# Side-chain variants of a minibinder against YfeC

The target was the uncharacterized protein YfeC from Escherichia coli O6:H1.

Target sequence: MTPDELARLTGYSRQTINKWVRKEGWTTSPKPGVQGGKARLVHVNEQVREYIRNAERPEGQGEAPALSGDAPLEVLLVTLAKEMTPVEQKQFTSLLLREGIIGLLQRLGIRDSK

Starting binder sequence: SREERAFIRLLILRNAARRMLRDIARSGRPSPDDIAYALIIYLDAMLVYRTGNVEYARRALRHFEEIYRRPTASPLLRRDVREMIDILRELLAL

Here is the predicted structure of the unmutated complex.
């Protein structure tokens, strides 16, 4: 996978991907059929996959190069899903399917049932 | 490799879930049902993305197919859910 392809998929810049290749020592190889090493393939192995997943987590690291207005909410939602057991998440989604967001807010005491 | 192809699908799923949230936010007046559906879809998609777990992917697919068939799901939400249903089917076929 080229750095450009990886950048498009992950939402990070090509510069950030190339920085990580250098700093984290990610394995690359020359792209077949391209001479002079102008195009390189990043080997998306377990090291690379785990690094990308962890780069999106807020808990340990301040390096979040892609900033959006949704990042804190996304992090909160991912954290909530992580803290629920799969059974609890199933019950939570069943509640939302049955009662909607209004019913959830009412049960939480955030919204008045009146 | 199979692991690489699966990871690509997980990234595509995550990106589609993020686009769905932007579509809902930009629609101006999402219904309460669409909001609840979007929350369920987003949470399921992120769990699949974070874990890569096949059982969570199967569960997400069942929820997404159910939501797709709900008469209260807006056309915009149905389009976004359909895209993610296709991604999950490709992931499960690997």
């Amino acid at each position: 996978m080229t750095p450009d392809e990886l950048a498009r998929l992950t939402g990070y810049s090509r510069q950030t991907i190339n920085k990580w290749v250098r700093k984290e020592g990610w394995t690359t190889s020359p792209k077949p059929g391209v001479q002079g090493g102008k195009a390189r393939l990043v080997h998306v192995n377990e090291q690379v996959r785990e690094y990308i997943r962890n780069a999106e987590r807020p808990e340990g690291q301040g390096e979040a190069p892609a900033l959006s207005g949704d990042a804190p909410l996304e992090v909160l939602l991912v954290t909530l899903a992580k803290e629920m057991t799969p059974v609890e998440q199933k019950q939570f989604t069943s509640l939302l399917l049955r009662e909607g967001i209004i019913g959830l807010l009412q049960r939480l005491g955030i919204r008045d049932s009146k | 490799s199979r692991e690489e192809r699966a990871f690509i699908r997980l990234l595509i799923l995550r990106n589609a879930a993020r686009r769905m949230l932007r579509d809902i936010a930009r629609s101006g007046r999402p219904s309460p049902d669409d909001i609840a559906y979007a929350l369920i879809i987003y949470l399921d998609a992120m769990l699949v993305y974070r874990t890569g777990n096949v059982e969570y992917a199967r569960r997400a697919l069942r929820h997404f197919e159910e939501i797709y068939r709900r008469p209260t799901a807006s056309p915009l939400l149905r389009r976004d859910v359909r895209e993610m249903i296709d991604i999950l089917r490709e992931l499960l076929a690997l």

All structures and effects on binding described here were predicted computationally, not measured in the laboratory.

## Positions across binder helices 1 to 3

Predicted affinity for the binder's His63Ser variant stayed about the same as for the starting design, which remained the current lead. The starting binder could not be placed reliably on the target, so His63, in helix 3, had no contacts to compare. The smaller serine made no consistent contact.

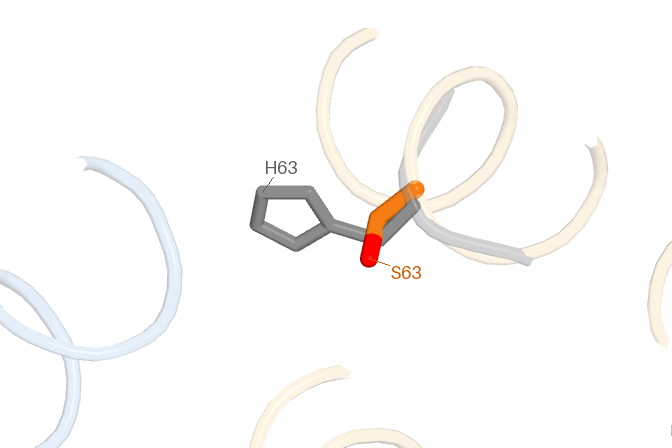
His63Ser, with the old binder overlaid on the new pose, the old side chain in gray and the new in orange; target residues, blue in the close-ups, are too distant to appear here. The close-ups each come from a single predicted structure, whose polar contacts are dashed; only those that persist from model to model count as bonds in the text.

In the Tyr42Phe + Tyr49Met + Thr51Glu variant, modelled binding was weaker than in the current lead. These helix 2 swaps removed hydroxyl groups and added a negative charge. Neither binder had a dependable placement, so the loss could not be traced to a contact or a single swap.

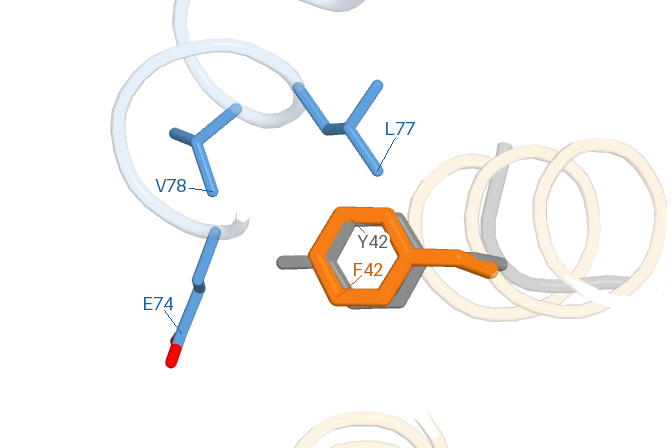
Tyr42Phe with target residues Glu74, Leu77 and Val78.

With Pro32Phe, predicted binding suffered slightly. The swap replaced a rigid proline near the start of helix 2 with a large aromatic residue. Proline often suits the first turn of a helix, but the complexes were too uncertain to support an explanation.

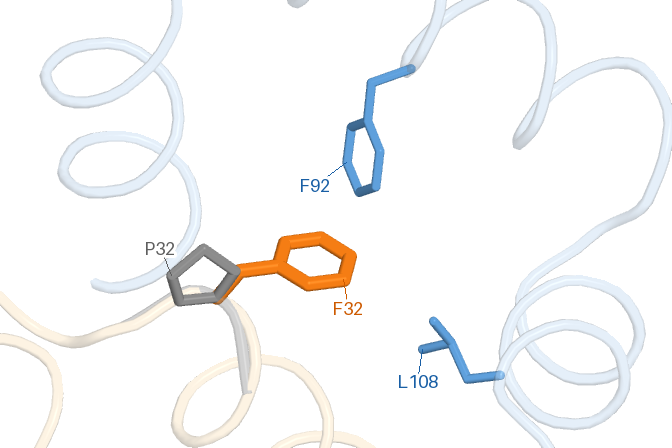
Pro32Phe with target residues Phe92 and Leu108, the old binder overlaid on the new pose.

With Ile12Leu + Leu43Ile, the binder was predicted to hold the target about as tightly as the current lead. The swaps, in helices 1 and 2 respectively, moved a side-chain branch while preserving size and hydrophobicity. The binding arrangement remained unresolved, and neither swap was kept.

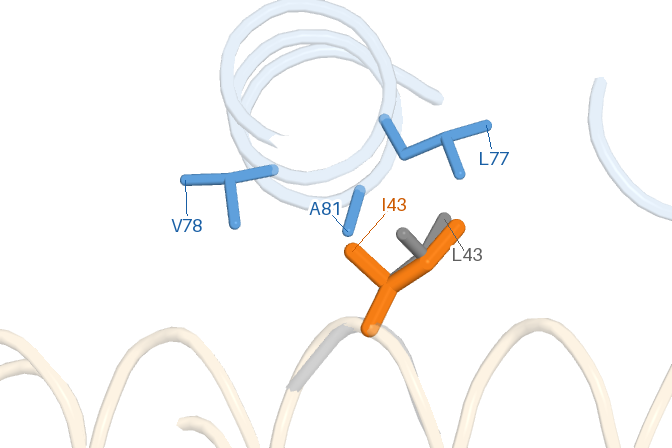
Leu43Ile with target residues Leu77, Val78 and Ala81, the old binder overlaid on the new pose.

Ile40Val + Tyr49Phe was a wash in the predictions, and the current lead stood. Both swaps trimmed helix 2, by a carbon at position 40 and a hydroxyl at position 49. No contacts could be assigned with confidence before or after.

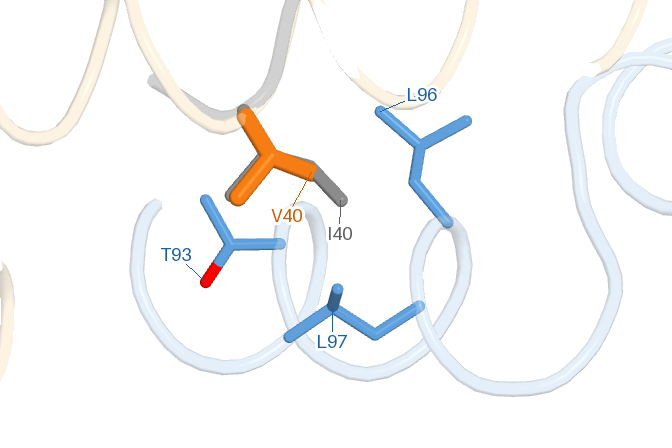
Ile40Val with target residues Thr93, Leu96 and Leu97.

Predicted affinity for the Ile40Thr variant was essentially unchanged, and the swap was not retained. Threonine kept the branched shape of isoleucine in a smaller, more polar form. With the binder's position still uncertain, this said little about the target's tolerance for polarity there.

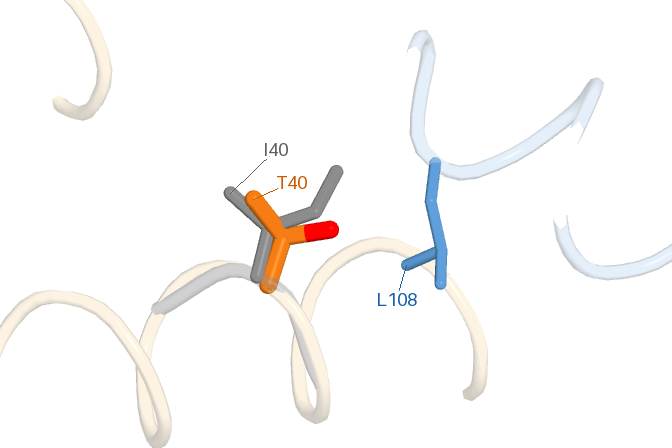
Ile40Thr with target residue Leu108, the old binder overlaid on the new pose.

In the Glu4Asp + Arg18Lys variant, the computed association with the target was weaker than in the current lead. Both helix 1 swaps preserved charge but shortened reach, and lysine offers fewer ways to hydrogen-bond than arginine. No reliable complex showed whether either difference mattered.

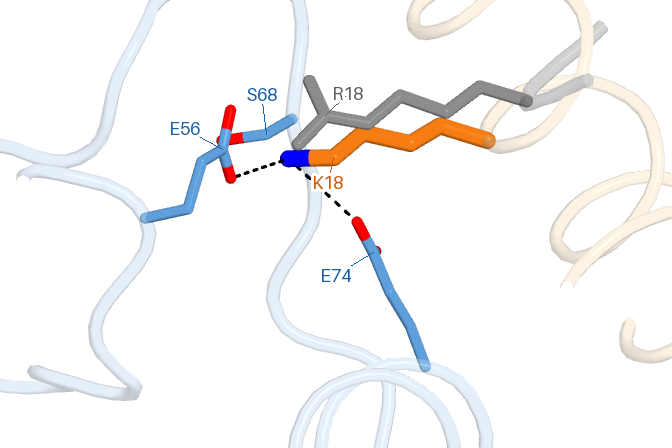
Arg18Lys with target residues Glu56, Ser68 and Glu74.

For Ile12Trp + Tyr37Phe, predicted binding was largely unaffected. Adding a bulky ring to helix 1 and removing a hydroxyl from helix 2 left the binder without a well-defined placement. The starting design stayed the current lead.

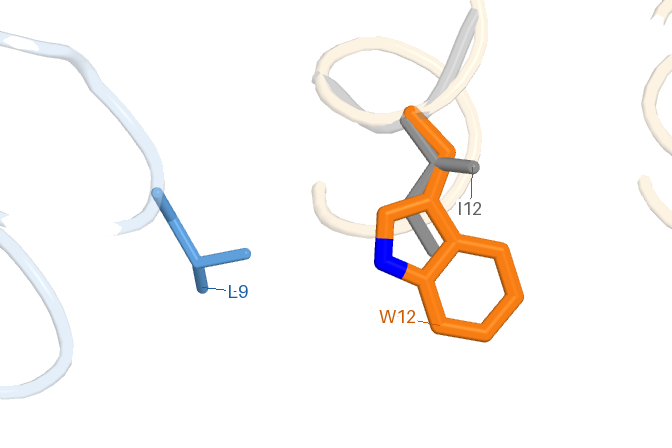
Ile12Trp with target residue Leu9, the old binder overlaid on the new pose.

With Arg59Glu, the binder was predicted to bind more tightly, and this design became the current lead. The charge reversal in helix 3 gave a defined complex where the starting design had none. Glu59 lay against target Lys90, formed a salt bridge with it and hydrogen-bonded to target Ser94. Arginine would plausibly have been repelled by that lysine, whereas glutamate could help hold the helix in place.

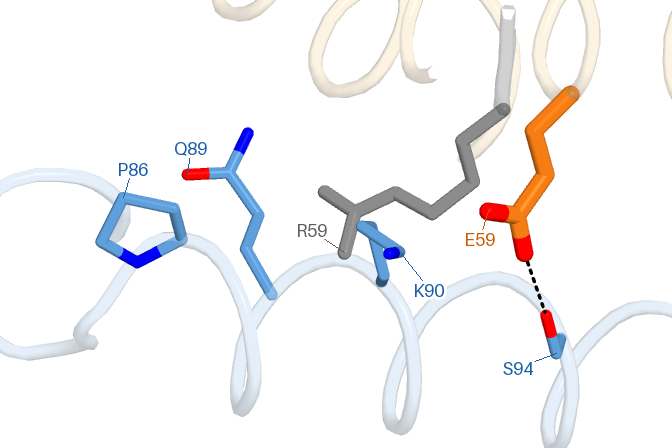
Arg59Glu with target residues Pro86, Gln89, Lys90 and Ser94.

## The helix 2 face and its polar flanks

Arg14Asn + Ile40Val + Tyr42Ile was a predicted setback. In the current lead, binder Arg14 formed a salt bridge with target Glu56 and hydrogen-bonded to the backbone of target Leu9 and Thr10. Binder Ile40 rested on target Leu96 and Leu97, while binder Tyr42 lay against target Glu74 and Leu77 and hydrogen-bonded to the glutamate. After the swaps, the binder could no longer be placed reliably. Loss of the long polar side chains was a plausible cause, although this design did not separate the three swaps.

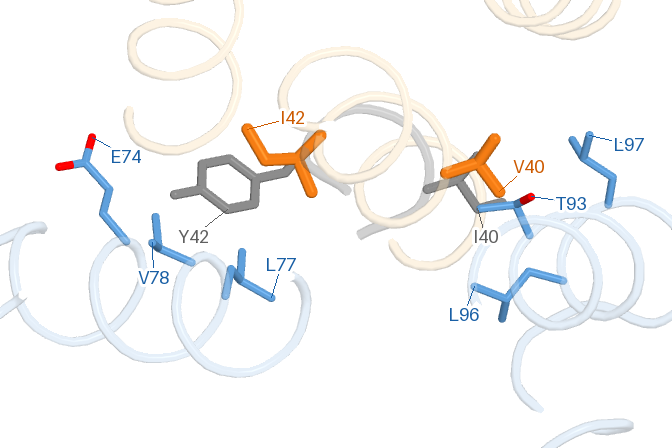
Ile40Val + Tyr42Ile with target residues Glu74, Leu77, Val78, Thr93, Leu96 and Leu97.

Predicted affinity for the Tyr49Phe + His63Arg variant stayed about level, and the pair was not carried forward. Binder Tyr49 had contacted target Arg53 and hydrogen-bonded to Glu56, whereas phenylalanine simply rested against Glu56. Binder His63 had touched target Thr93, Ser94 and Leu97, with a hydrogen bond to Ser94. Arginine instead concentrated on Thr93, bonding to its side chain and backbone. Elsewhere, binder Asp44 lost its hydrogen bond to Thr93, while binder Leu21 and Ile35 gained contact with target Leu73 and Ile101, respectively. The gains and losses may have offset one another.

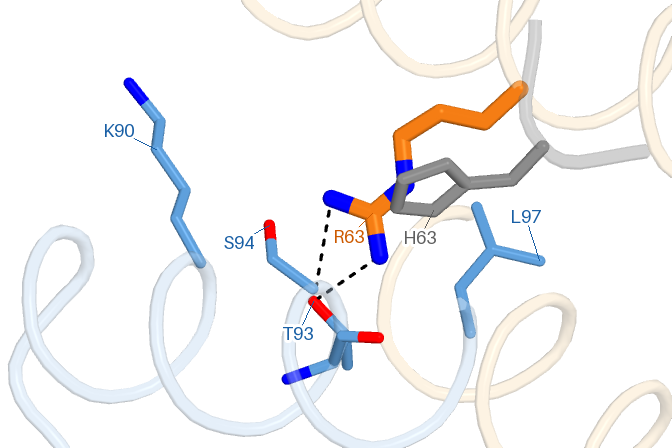
His63Arg with target residues Lys90, Thr93, Ser94 and Leu97.

In the Leu43Phe variant, modelled binding was weaker than in the current lead. Binder Leu43 had sat among target Ala81, Gln89, Phe92 and Thr93, with its backbone hydrogen-bonded to Gln89. The larger ring also reached target Leu77, Leu80 and Met84 but gave up Gln89. Binder Leu39 also lost target Phe92, and binder Arg22 lost target Asp70. The added bulk may have displaced the binder, so that touching more hydrophobic residues did not give a better fit.

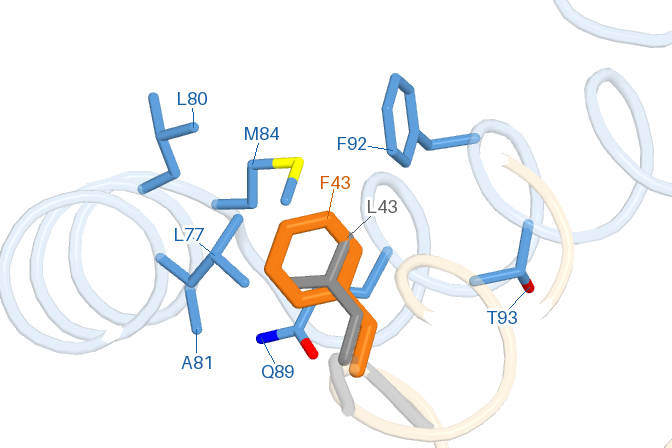
Leu43Phe with target residues Leu77, Leu80, Ala81, Met84, Gln89, Phe92 and Thr93.

For Arg18Trp + Glu66Met, predicted binding probably suffered. Binder Arg18 had formed a salt bridge with target Glu74, while the uncharged tryptophan lay against target Arg57 and Glu63 instead. In helix 3, Glu66 had touched target Leu97, but methionine found no lasting partner despite being more hydrophobic. The missing salt bridge was a reasonable suspect, though neither swap was tested alone.

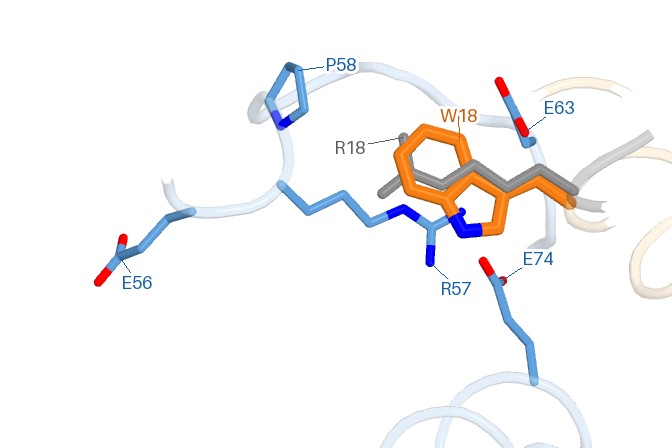
Arg18Trp with target residues Glu56, Arg57, Pro58, Glu63 and Glu74.

With Leu39Ile + Ile40Val, the binder was predicted to grip the target more tightly, and both swaps joined Arg59Glu in the current lead. Binder position 39 kept target Leu96 and exchanged Phe92 for Leu77. Binder Val40 retained target Leu96 and Leu97 and added Thr93, while binder Tyr37 also gained Leu97. Compact branched side chains may have let helix 2 settle better on this largely hydrophobic surface. Ile40Val had appeared in earlier combinations without a gain, so any benefit from it may have depended on its neighbors.

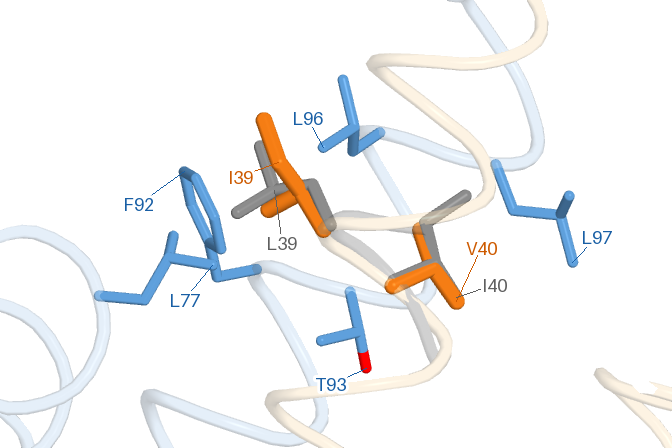
Leu39Ile + Ile40Val with target residues Leu77, Phe92, Thr93, Leu96 and Leu97.

Tyr42Gln was a large setback for predicted binding. Binder Tyr42 had covered target Glu74, Leu77 and Val78 and hydrogen-bonded to Glu74, but glutamine kept only the Leu77 contact. Binder Asp44 also lost its hold on target Thr93. Although glutamine can donate hydrogen bonds, it apparently could not replace a broad ring that both covered hydrophobic surface and presented a hydroxyl to the glutamate.

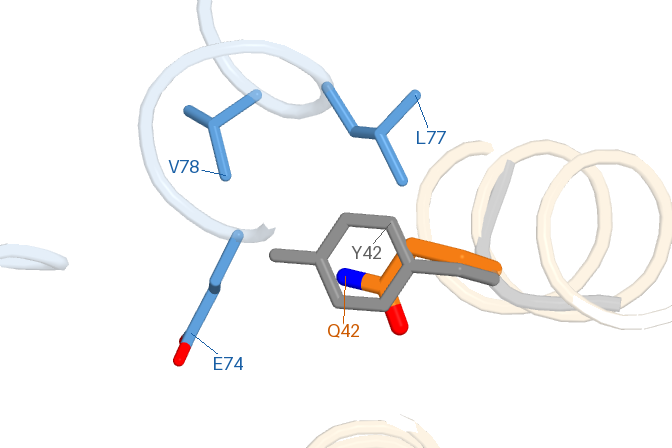
Tyr42Gln with target residues Glu74, Leu77 and Val78.

## Helix 1 and the interface rim

Predicted affinity for the Ile8Val + Leu10Ala + Tyr49Phe variant went up, and all three swaps entered the current lead. Binder Ile8 had touched target Met1 and Leu9, whereas valine touched only Leu9. Binder position 10 had no persistent contact in either form. Binder Phe49 gave up the tyrosine's interactions with target Glu56 but stayed against Arg53 and bonded to it through its own backbone. Nearby, binder Leu47 gained target Gln89. These shifts did not clearly explain the gain, and no single swap could be credited.

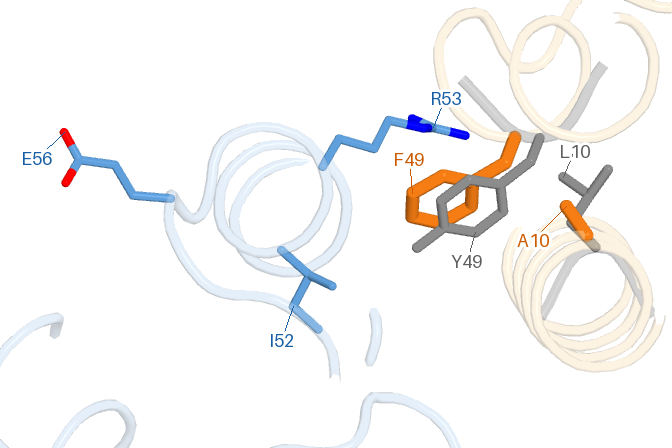
Leu10Ala + Tyr49Phe with target residues Ile52, Arg53 and Glu56.

In the Leu21His + Arg22Tyr variant, computed binding was weaker than in the current lead. Binder His21 contacted target Leu73 and Glu74, as leucine had. Binder Arg22 had lacked a stable partner, and tyrosine only grazed target Gln61, Ala71 and Glu74. Helix 1 gained contacts elsewhere, but in helix 2, Ala36 lost its packing against target Ile101 and Leu43 its packing against target Gln89. The pair may have traded central packing for less useful peripheral contacts.

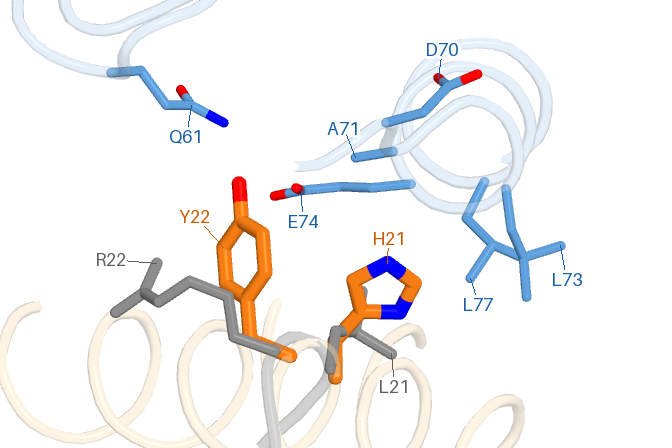
Leu21His + Arg22Tyr with target residues Gln61, Asp70, Ala71, Leu73, Glu74 and Leu77.

With Ile24Leu, predicted binding improved, and the swap was kept. Binder Ile24 had made no regular contact, and leucine only brushed target Leu73. So light a touch hardly explained the result, and leucine's greater preference for helices may have contributed.

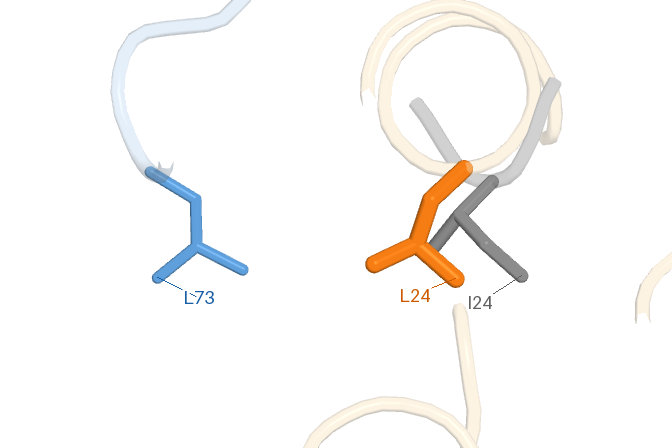
Ile24Leu with target residue Leu73.

## The interface as a whole

The best design overall carried Ile8Val + Leu10Ala + Ile24Leu + Leu39Ile + Ile40Val + Tyr49Phe + Arg59Glu. It ranked far above the starting design in predicted binding, and its interface was modelled with moderate confidence.

Final binder sequence: SREERAFVRALILRNAARRMLRDLARSGRPSPDDIAYAIVIYLDAMLVFRTGNVEYAREALRHFEEIYRRPTASPLLRRDVREMIDILRELLAL

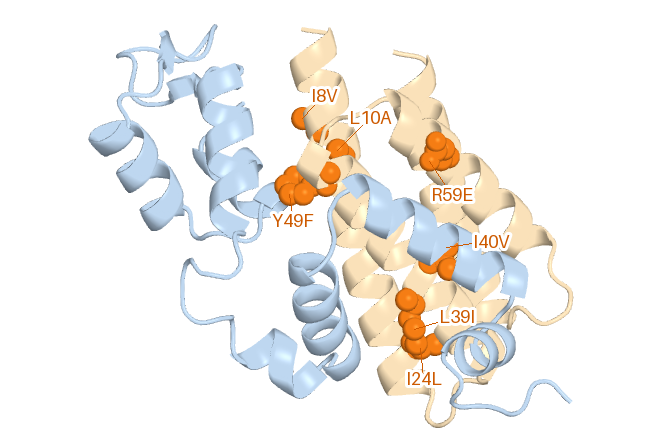
The final complex, with the target in pale blue, the binder in pale orange and the side chains that differ from the start as orange spheres.

The predictions favored a binder with modestly sized aliphatic side chains at the center of helix 2. Ile39, Val40 and Leu43 together covered target Leu73, Leu77, Phe92, Thr93, Leu96 and Leu97. Beside them, position 42 was best served by tyrosine, which rested on target Leu77 and hydrogen-bonded to Glu74.

Around this center, the predictions favored complementary charges: binder Glu59 opposite target Lys90, binder Arg14 opposite target Glu56, and binder Arg18 opposite target Glu74. The evidence was clearest for Glu59, since the arginines were changed only in combinations. At the rim, leucine was preferred to isoleucine at binder position 24, while Val8, Ala10 and Phe49 were favored as a group.

The predictions disfavored arginine at binder position 59, aromatic bulk at 43 and, strongly, glutamine in place of Tyr42. With less certainty, they also argued against replacing the salt-bridging arginines or placing histidine and tyrosine together at positions 21 and 22.